Mutating a minibinder against a bacterial peptidase-domain protein

The surface covered by this binder is a set of beta strands and their flanking loops, where hydrophobic side chains lie among charged ones. It belongs to a Peptidase S24/S26A/S26B/S26C domain-containing protein from Pseudomonadota.

Target sequence, possibly one domain of the protein: MTQAKRIIPIQPQGVDPELDACSSAEPFALMVLGDSMEPEFIEGEIILIEPEGLATDGSFVLARLNDEWIFRQLVKHGAGWRLQALNAAYPAADISDLDAVKGVIIQKSKPGRRKATKRYVD

Starting binder, 94 residues long: SEELREKRRLVREFIRRAIRELRRRARELGFSEEQFRAVLFMLEQHIRHIPEDMPEMSPEELEEYMEEVLQIILHNMEKHPELMDLKIEYYKRQ

Predicted starting complex, target first:
């Protein structure tokens, strides 16, 4: 029924010359697989994940849930949180805390079109 | 065309080199066979999308893209080995 997502290479400039890769927690890139986060994230696009990013209401996140990697939007829900897909065909999952969240998507790009970068977090 | 034939050759040569380098690095990091299958899956997914973009890329752009793919995978192997498993939502639908 549902599909997962994948993940973006960063451009070397997107990791930025102002950050020494040896001196900071490094973002990492994965390719979006599947259609769970359409229309915003399309399979084959590359997302950049900050493992120590602050996840807040509305953040796009990489999560490990039920022993599986998933890509979702994190939203405040009741006293806890909900991991929801942007594609309504995918079921949401309620979580009581953020332990499942393993990183925040900070940008995306398309392979071969590095100028088409979109940032989600400054 | 001659340019398309050149690009296809570049992809084949890249795939061979990438598998060799990823295998070497997996051995250095002590990866299991299952972890290495996940590494190869990640390479496959990146390569699978190359044909969609290849006509719009110069040979030089294609080489740069392919090298970036290899560096992404090598980085993830070293810094995020927990990503090297096949328990990803996408796989379970096959």
């Amino acid at each position: 029924m549902t599909q997962a997502k994948r993940i973006i290479p960063i451009q070397p400039q997107g990791v930025d010359p102002e950050l020494d890769a040896c001196s900071s927690a490094e973002p990492f890139a994965l390719m979006v697989l599947g259609d769970s986060m359409e229309p915003e994230f399309i399979e084959g696009e590359i997302i950049l994940i900050e493992p120590e990013g602050l996840a807040t209401d509305g953040s796009f996140v990489l999560a490990r849930l039920n022993d599986e990697w998933i890509f979702r939007q994190l939203v405040k829900h009741g006293a806890g949180w909900r991991l929801q897909a942007l594609n309504a065909a995918y079921p949401a999952a309620d979580i009581s805390d953020l332990d499942a969240v393993k990183g925040v998507i900070i940008q995306k790009s398309k392979p071969g079109r590095r100028k088409a970068t979109k940032r989600y977090v400054d | 065309s001659e340019e398309l034939r050149e690009k296809r050759r570049l992809v084949r040569e890249f795939i061979r080199r990438a598998i060799r380098e990823l295998r070497r690095r997996a051995r250095e990091l002590g990866f299991s066979e299952e972890q290495f299958r996940a590494v190869l899956f990640m390479l496959e997914q990146h390569i699978r999308h190359i044909p969609e973009d290849m006509p719009e890329m110069s040979p030089e752009e294609l080489e740069e893209y392919m090298e970036e793919v290899l560096q992404i995978i090598l980085h993830n192997m070293e810094k995020h080995p927990e990503l090297m498993d096949l328990k990803i939502e996408y796989y379970k639908r096959q």

The binder's second helix lies against target M31 and L33, and its third against target A29 and P111. The following loop and fourth helix run along the target strand containing W69. All structures and binding outcomes here come from computation, and none from measurement.

The first variant carries E82F, replacing a loop glutamate that rests against target W69. Should it be adopted, the target is predicted to be held far more weakly. No reliable bound arrangement emerges, so contacts cannot explain the loss. The starting design stays.

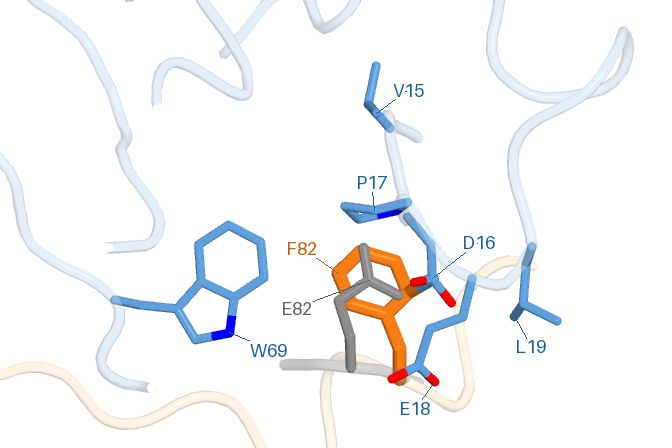
E82F near target W69 and V15 to L19, with the old side chain gray, the new one orange and target residues blue. These views use one predicted model apiece and draw its polar contacts as dashes; the description keeps to bonds found in a majority of the models.

Q71R changes a third-helix glutamine that has no consistent contact with the target. Applied to the starting design, it favors predicted binding and is carried forward. The arginine makes no lasting contact either, leaving the gain unexplained.

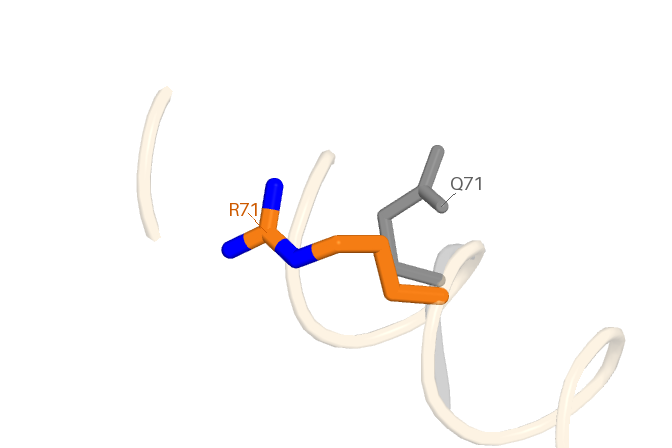
Q71R, with no target residue near enough to draw.

L83Y+K92R alters a loop leucine lying against target F28 and W69, and a fourth-helix lysine that grazes target E68. The pair is strongly unfavorable for modelled binding and is dropped. The binder can no longer be placed with confidence, and this variant alone cannot assign the blame.

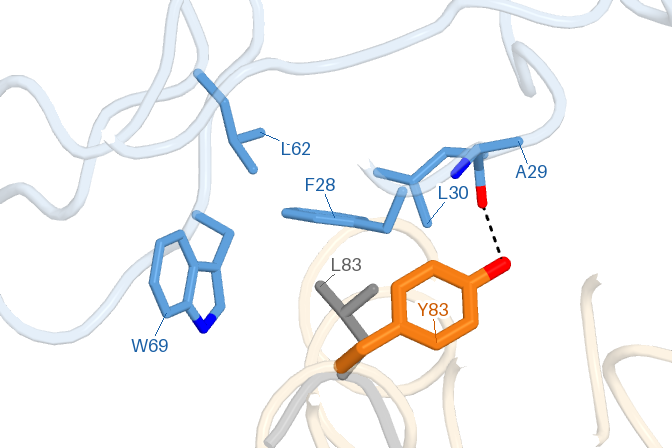
L83Y among target F28, L30, L62 and W69.

M84F replaces a loop methionine with no regular partner on the target. It renders the binder much less sticky in the prediction. The phenylalanine also finds no partner, but binder K87 loses its salt bridge to target D67, suggesting an indirect disturbance of the loop.

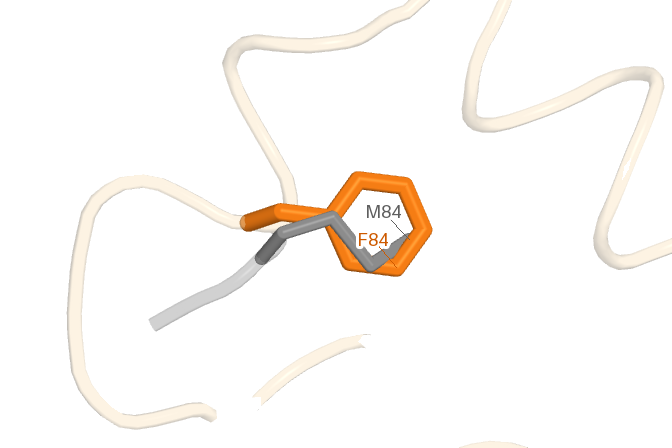
M84F, with no target residue within drawing range.

In Y65F+K87F, the original tyrosine touches target P111, while the lysine forms a salt bridge with target D67 and a backbone hydrogen bond with target W69. Should both be adopted, a far weaker hold is expected. The binder shifts. Its F65 still meets target P111, but its F87 leaves the lysine's partners for target F28 and L30. Losing that strand pairing may matter, although the mutations are not separated.

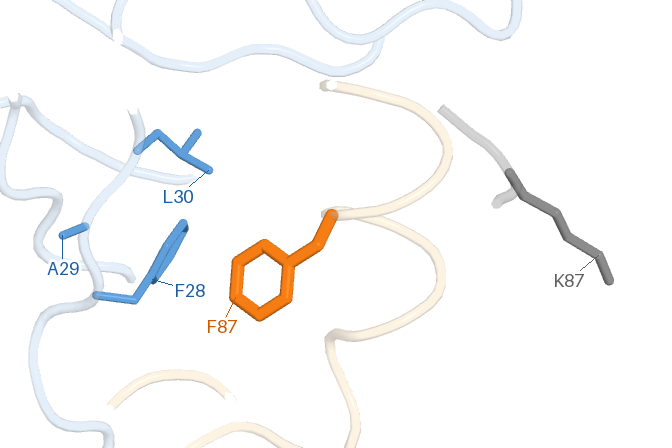
K87F near target F28, A29 and L30, with the old binder laid onto the new pose.

K87R changes the same lysine, the partner of target D67 and W69, while preserving its charge. Applied to the best design so far, it disfavors computed binding. Both the salt bridge and the backbone bond survive, so the contacts offer no clear cause. The larger cation may be harder to accommodate beside positively charged target R64.

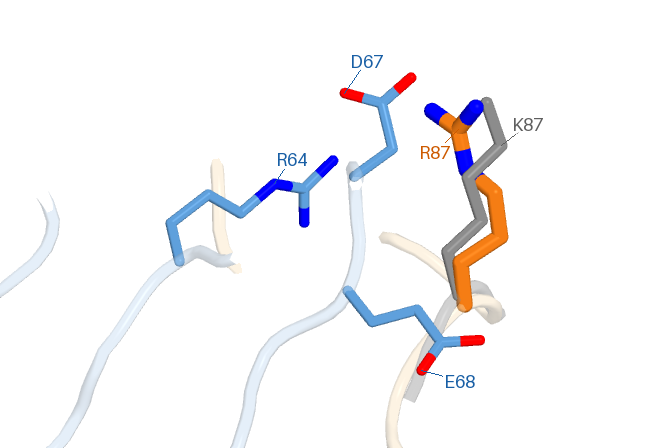
K87R beside target R64, D67 and E68.

E82G+I88V shortens two loop residues that lean on target W69, with the glutamate also making a backbone hydrogen bond there. The combination is predicted to be highly unfavorable for binding. The binder moves, and both replacements only brush the tryptophan. Reduced packing is a plausible cause, perhaps compounded by the flexibility of glycine.

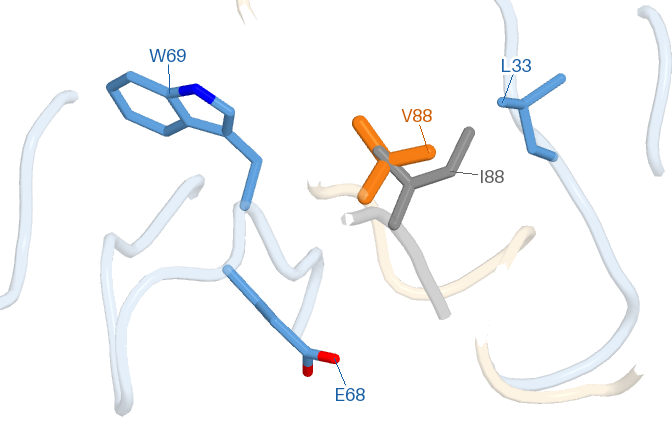
I88V near target L33, E68 and W69.

K92R now appears alone, at the lysine that just reaches target E68. It makes the modelled binder stickier and is kept alongside Q71R. The arginine lies against target E68 and forms a salt bridge with it, probably helped by its longer reach. This points to L83Y as the trouble in the earlier pair, where tyrosine may have been too bulky or polar for the leucine's site.

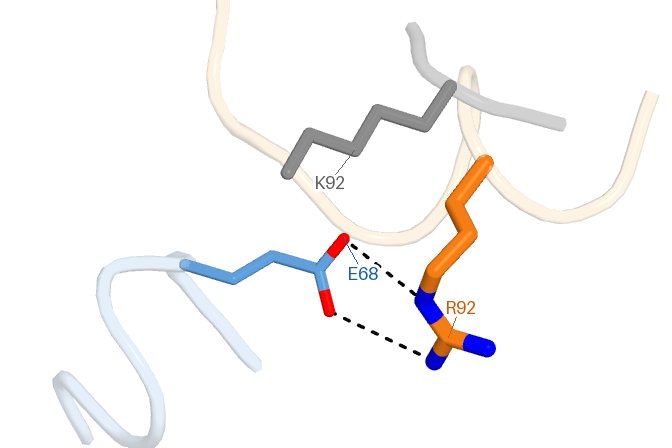
K92R beside target E68.

M42Q+Q45M changes a second-helix methionine that skims target L30 and a glutamine that rests on target L33. Should the pair be adopted, the target is expected to be held more tightly, and both mutations are carried forward. Each position keeps its partner. Methionine plausibly suits a leucine neighbor better than a polar amide does, but neither mutation can be credited alone.

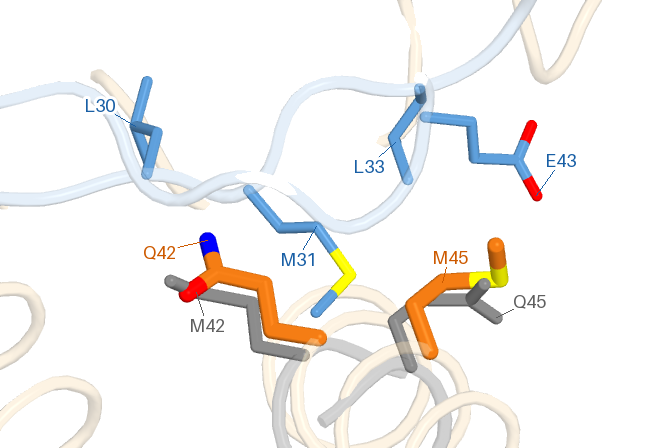
M42Q+Q45M near target L30, M31, L33 and E43.

M57L replaces a loop methionine in light contact with target P111, G112 and R113. Applied to the best design so far, it strongly disfavors predicted binding. Leucine settles against target P111, but the binder shifts and its H49 loses target M31 and E43. Closer packing at one site seems to cost more valuable contacts at another.

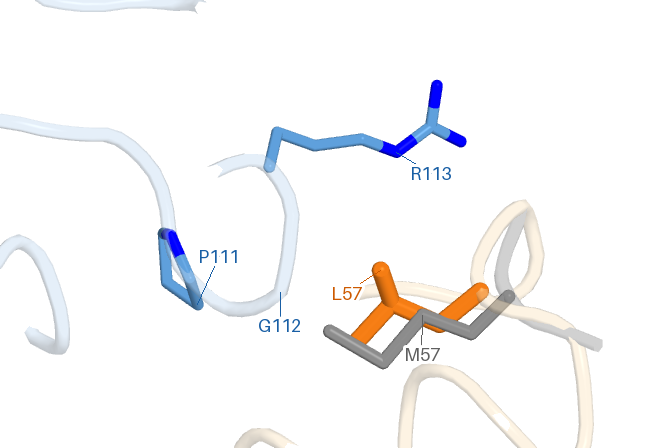
M57L near target P111, G112 and R113, with the old binder laid onto the new pose.

M45F revisits the newly installed methionine on target L33. It is very unfavorable for computed binding. The ring reaches target M31 and E43 as well as L33, yet the binder moves and its H75 leaves target P27 and F28. Since glutamine and methionine both fit here, the site may need a flexible, unbranched side chain.

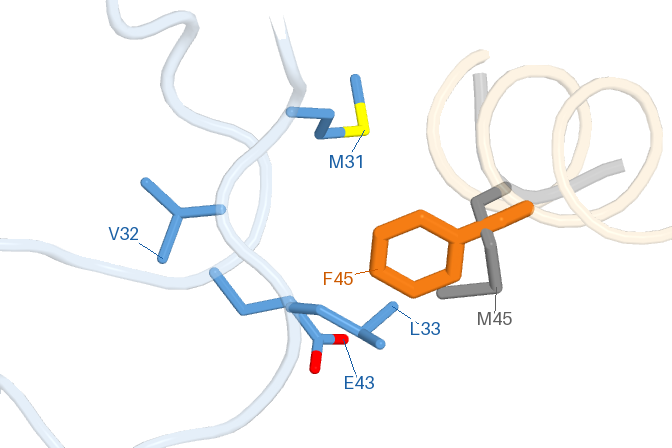
M45F among target M31, V32, L33 and E43.

I72N+E89Q alters a third-helix isoleucine on target A29 and a fourth-helix glutamate that pairs with the backbone of target W69, touches target I70 and Y90, and forms a salt bridge with target R72. The pair leaves the modelled binder far less sticky. In a shifted arrangement, the new amides hydrogen-bond to the target backbone at A29 and W69. These bonds apparently cannot make up for the lost hydrophobic packing, the lost salt bridge, or both.

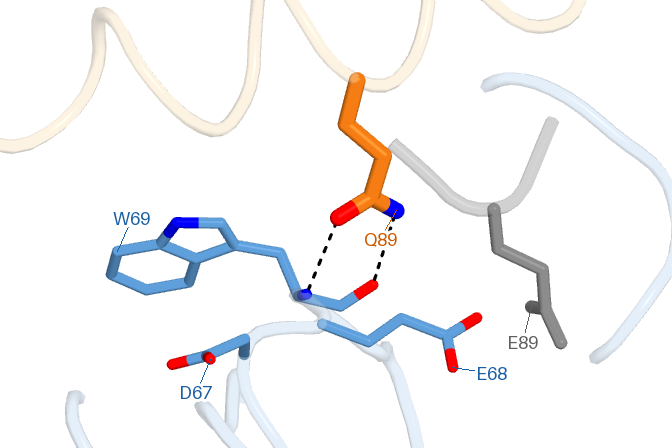
E89Q near target D67, E68 and W69, with the old binder laid onto the new pose.

I72L+R93W changes that isoleucine on target A29 again, together with a fourth-helix arginine lying against target Y90. Should these be adopted, the predicted hold becomes much weaker. No dependable complex is found, so there are no contacts to show which mutation is responsible.

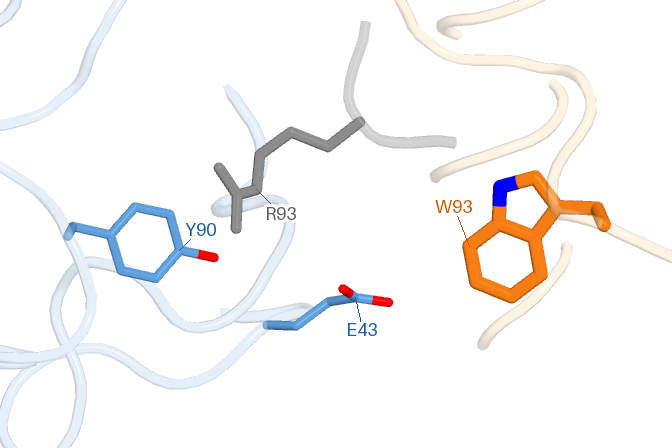
R93W near target E43 and Y90, with the variant laid onto the earlier design's pose.

Y90K replaces the binder's own Y90, which covers target L33 and G34. Applied to the best design so far, it heavily disfavors modelled binding. Lysine still touches target L33 and gains a salt bridge to target E43, but contact with target G34 disappears and binder I88 comes off target W69. An added charge pair seems a poor exchange for the broad aromatic face.

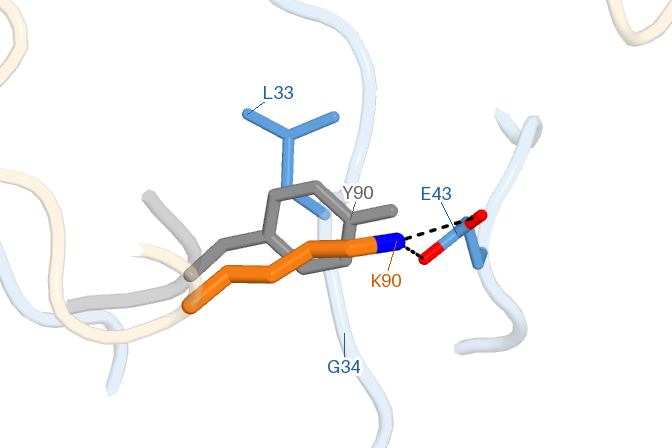
Y90K beside target L33, G34 and E43.

K87Y returns to the lysine linked to target D67 and the backbone of target W69. It is predicted to be unfavorable for binding. The binder shifts, and the tyrosine gives up both links to lie on target L33. Together with the phenylalanine and arginine variants, this suggests that both the charge and the slender shape of lysine matter.

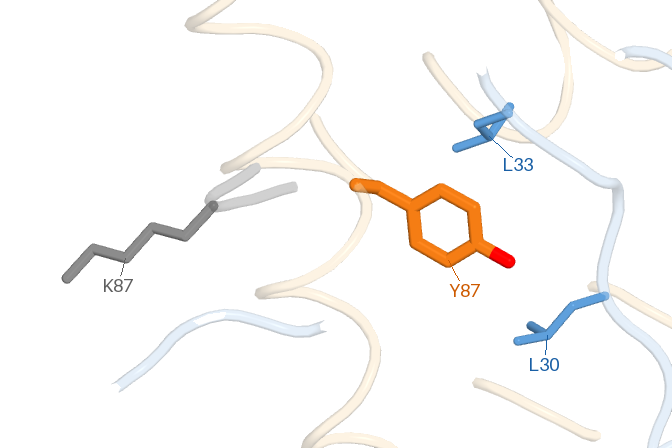
K87Y near target L30 and L33, with the old binder laid onto the new pose.

D53F changes a second-helix aspartate with no persistent target contact. It renders the binder far less sticky in the computation. The ring finds no steady partner, while the binder shifts and its H49 parts from target M31 and E43, as with M57L. Those losses may account for the result, though the cause of the movement is unclear.

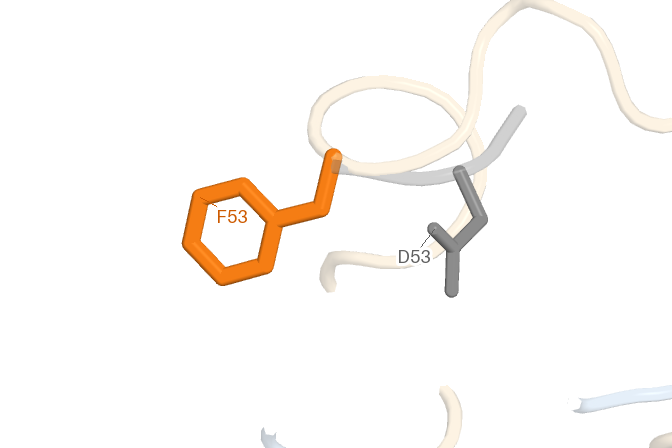
D53F, with the old binder laid onto the new pose and no target residue near enough to draw.

D85N neutralizes a loop aspartate that forms a salt bridge with target R64. Should it be adopted, the target is expected to be held much more weakly. The binder has no trustworthy placement. Because asparagine is nearly the same size as aspartate, the missing charge is the likeliest reason.

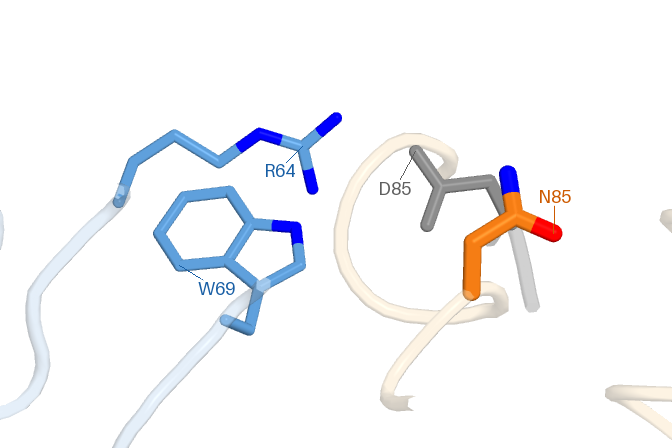
D85N near target R64 and W69.

N76H replaces a third-helix asparagine that hydrogen-bonds to the backbone of target A29. Applied to the best design so far, it sharply disfavors predicted binding. No convincing complex results. Bonding to a strand's backbone demands precise geometry, which the larger ring may be unable to supply.

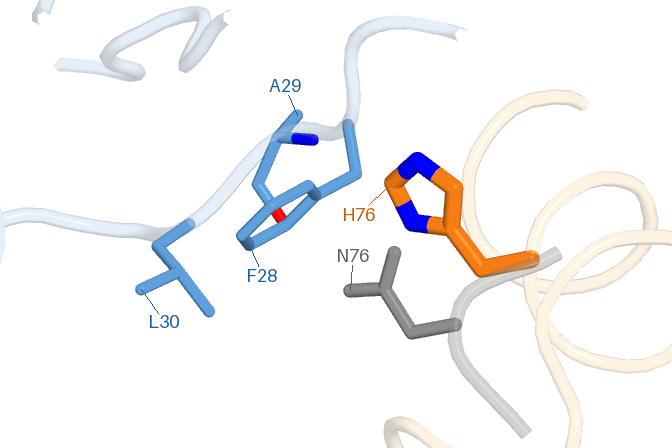
N76H near target F28, A29 and L30.

The best design overall carries M42Q+Q45M+Q71R+K92R. It is predicted to bind far better than the start, and its interface is modelled with confidence.

Final sequence: SEELREKRRLVREFIRRAIRELRRRARELGFSEEQFRAVLFQLEMHIRHIPEDMPEMSPEELEEYMEEVLRIILHNMEKHPELMDLKIEYYRRQ

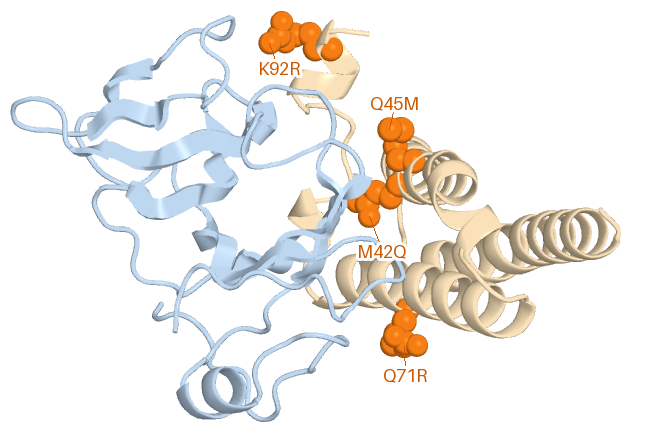
The final complex, with the target pale blue, the binder pale orange and the mutated side chains as orange spheres.

The predictions favor a binder that follows the target's W69 strand with backbone hydrogen bonds and matches the surrounding charges. Binder D85 and E89 supply acids for target R64 and R72, while binder K87 and R92 supply bases for target D67 and E68. Lysine is preferred at 87 and arginine at 92, so charge alone does not settle the choice. Around target W69, the favored packing comes from binder E82 and the aliphatic L83 and I88.

Elsewhere, the predictions favor binder I72 and the small amide of N76 at target A29, and binder H49 against target M31 and E43. Target L33 is best served by an aromatic residue at binder position 90 and a flexible one at 45, where methionine is favored in company with Q42. Arginine at binder position 71 helps without an evident contact. The changes to avoid are new aromatic rings in the binder loop spanning 82 to 87, removal of charge from its salt-bridging residues, and local gains in packing that pull the rest of the interface out of place.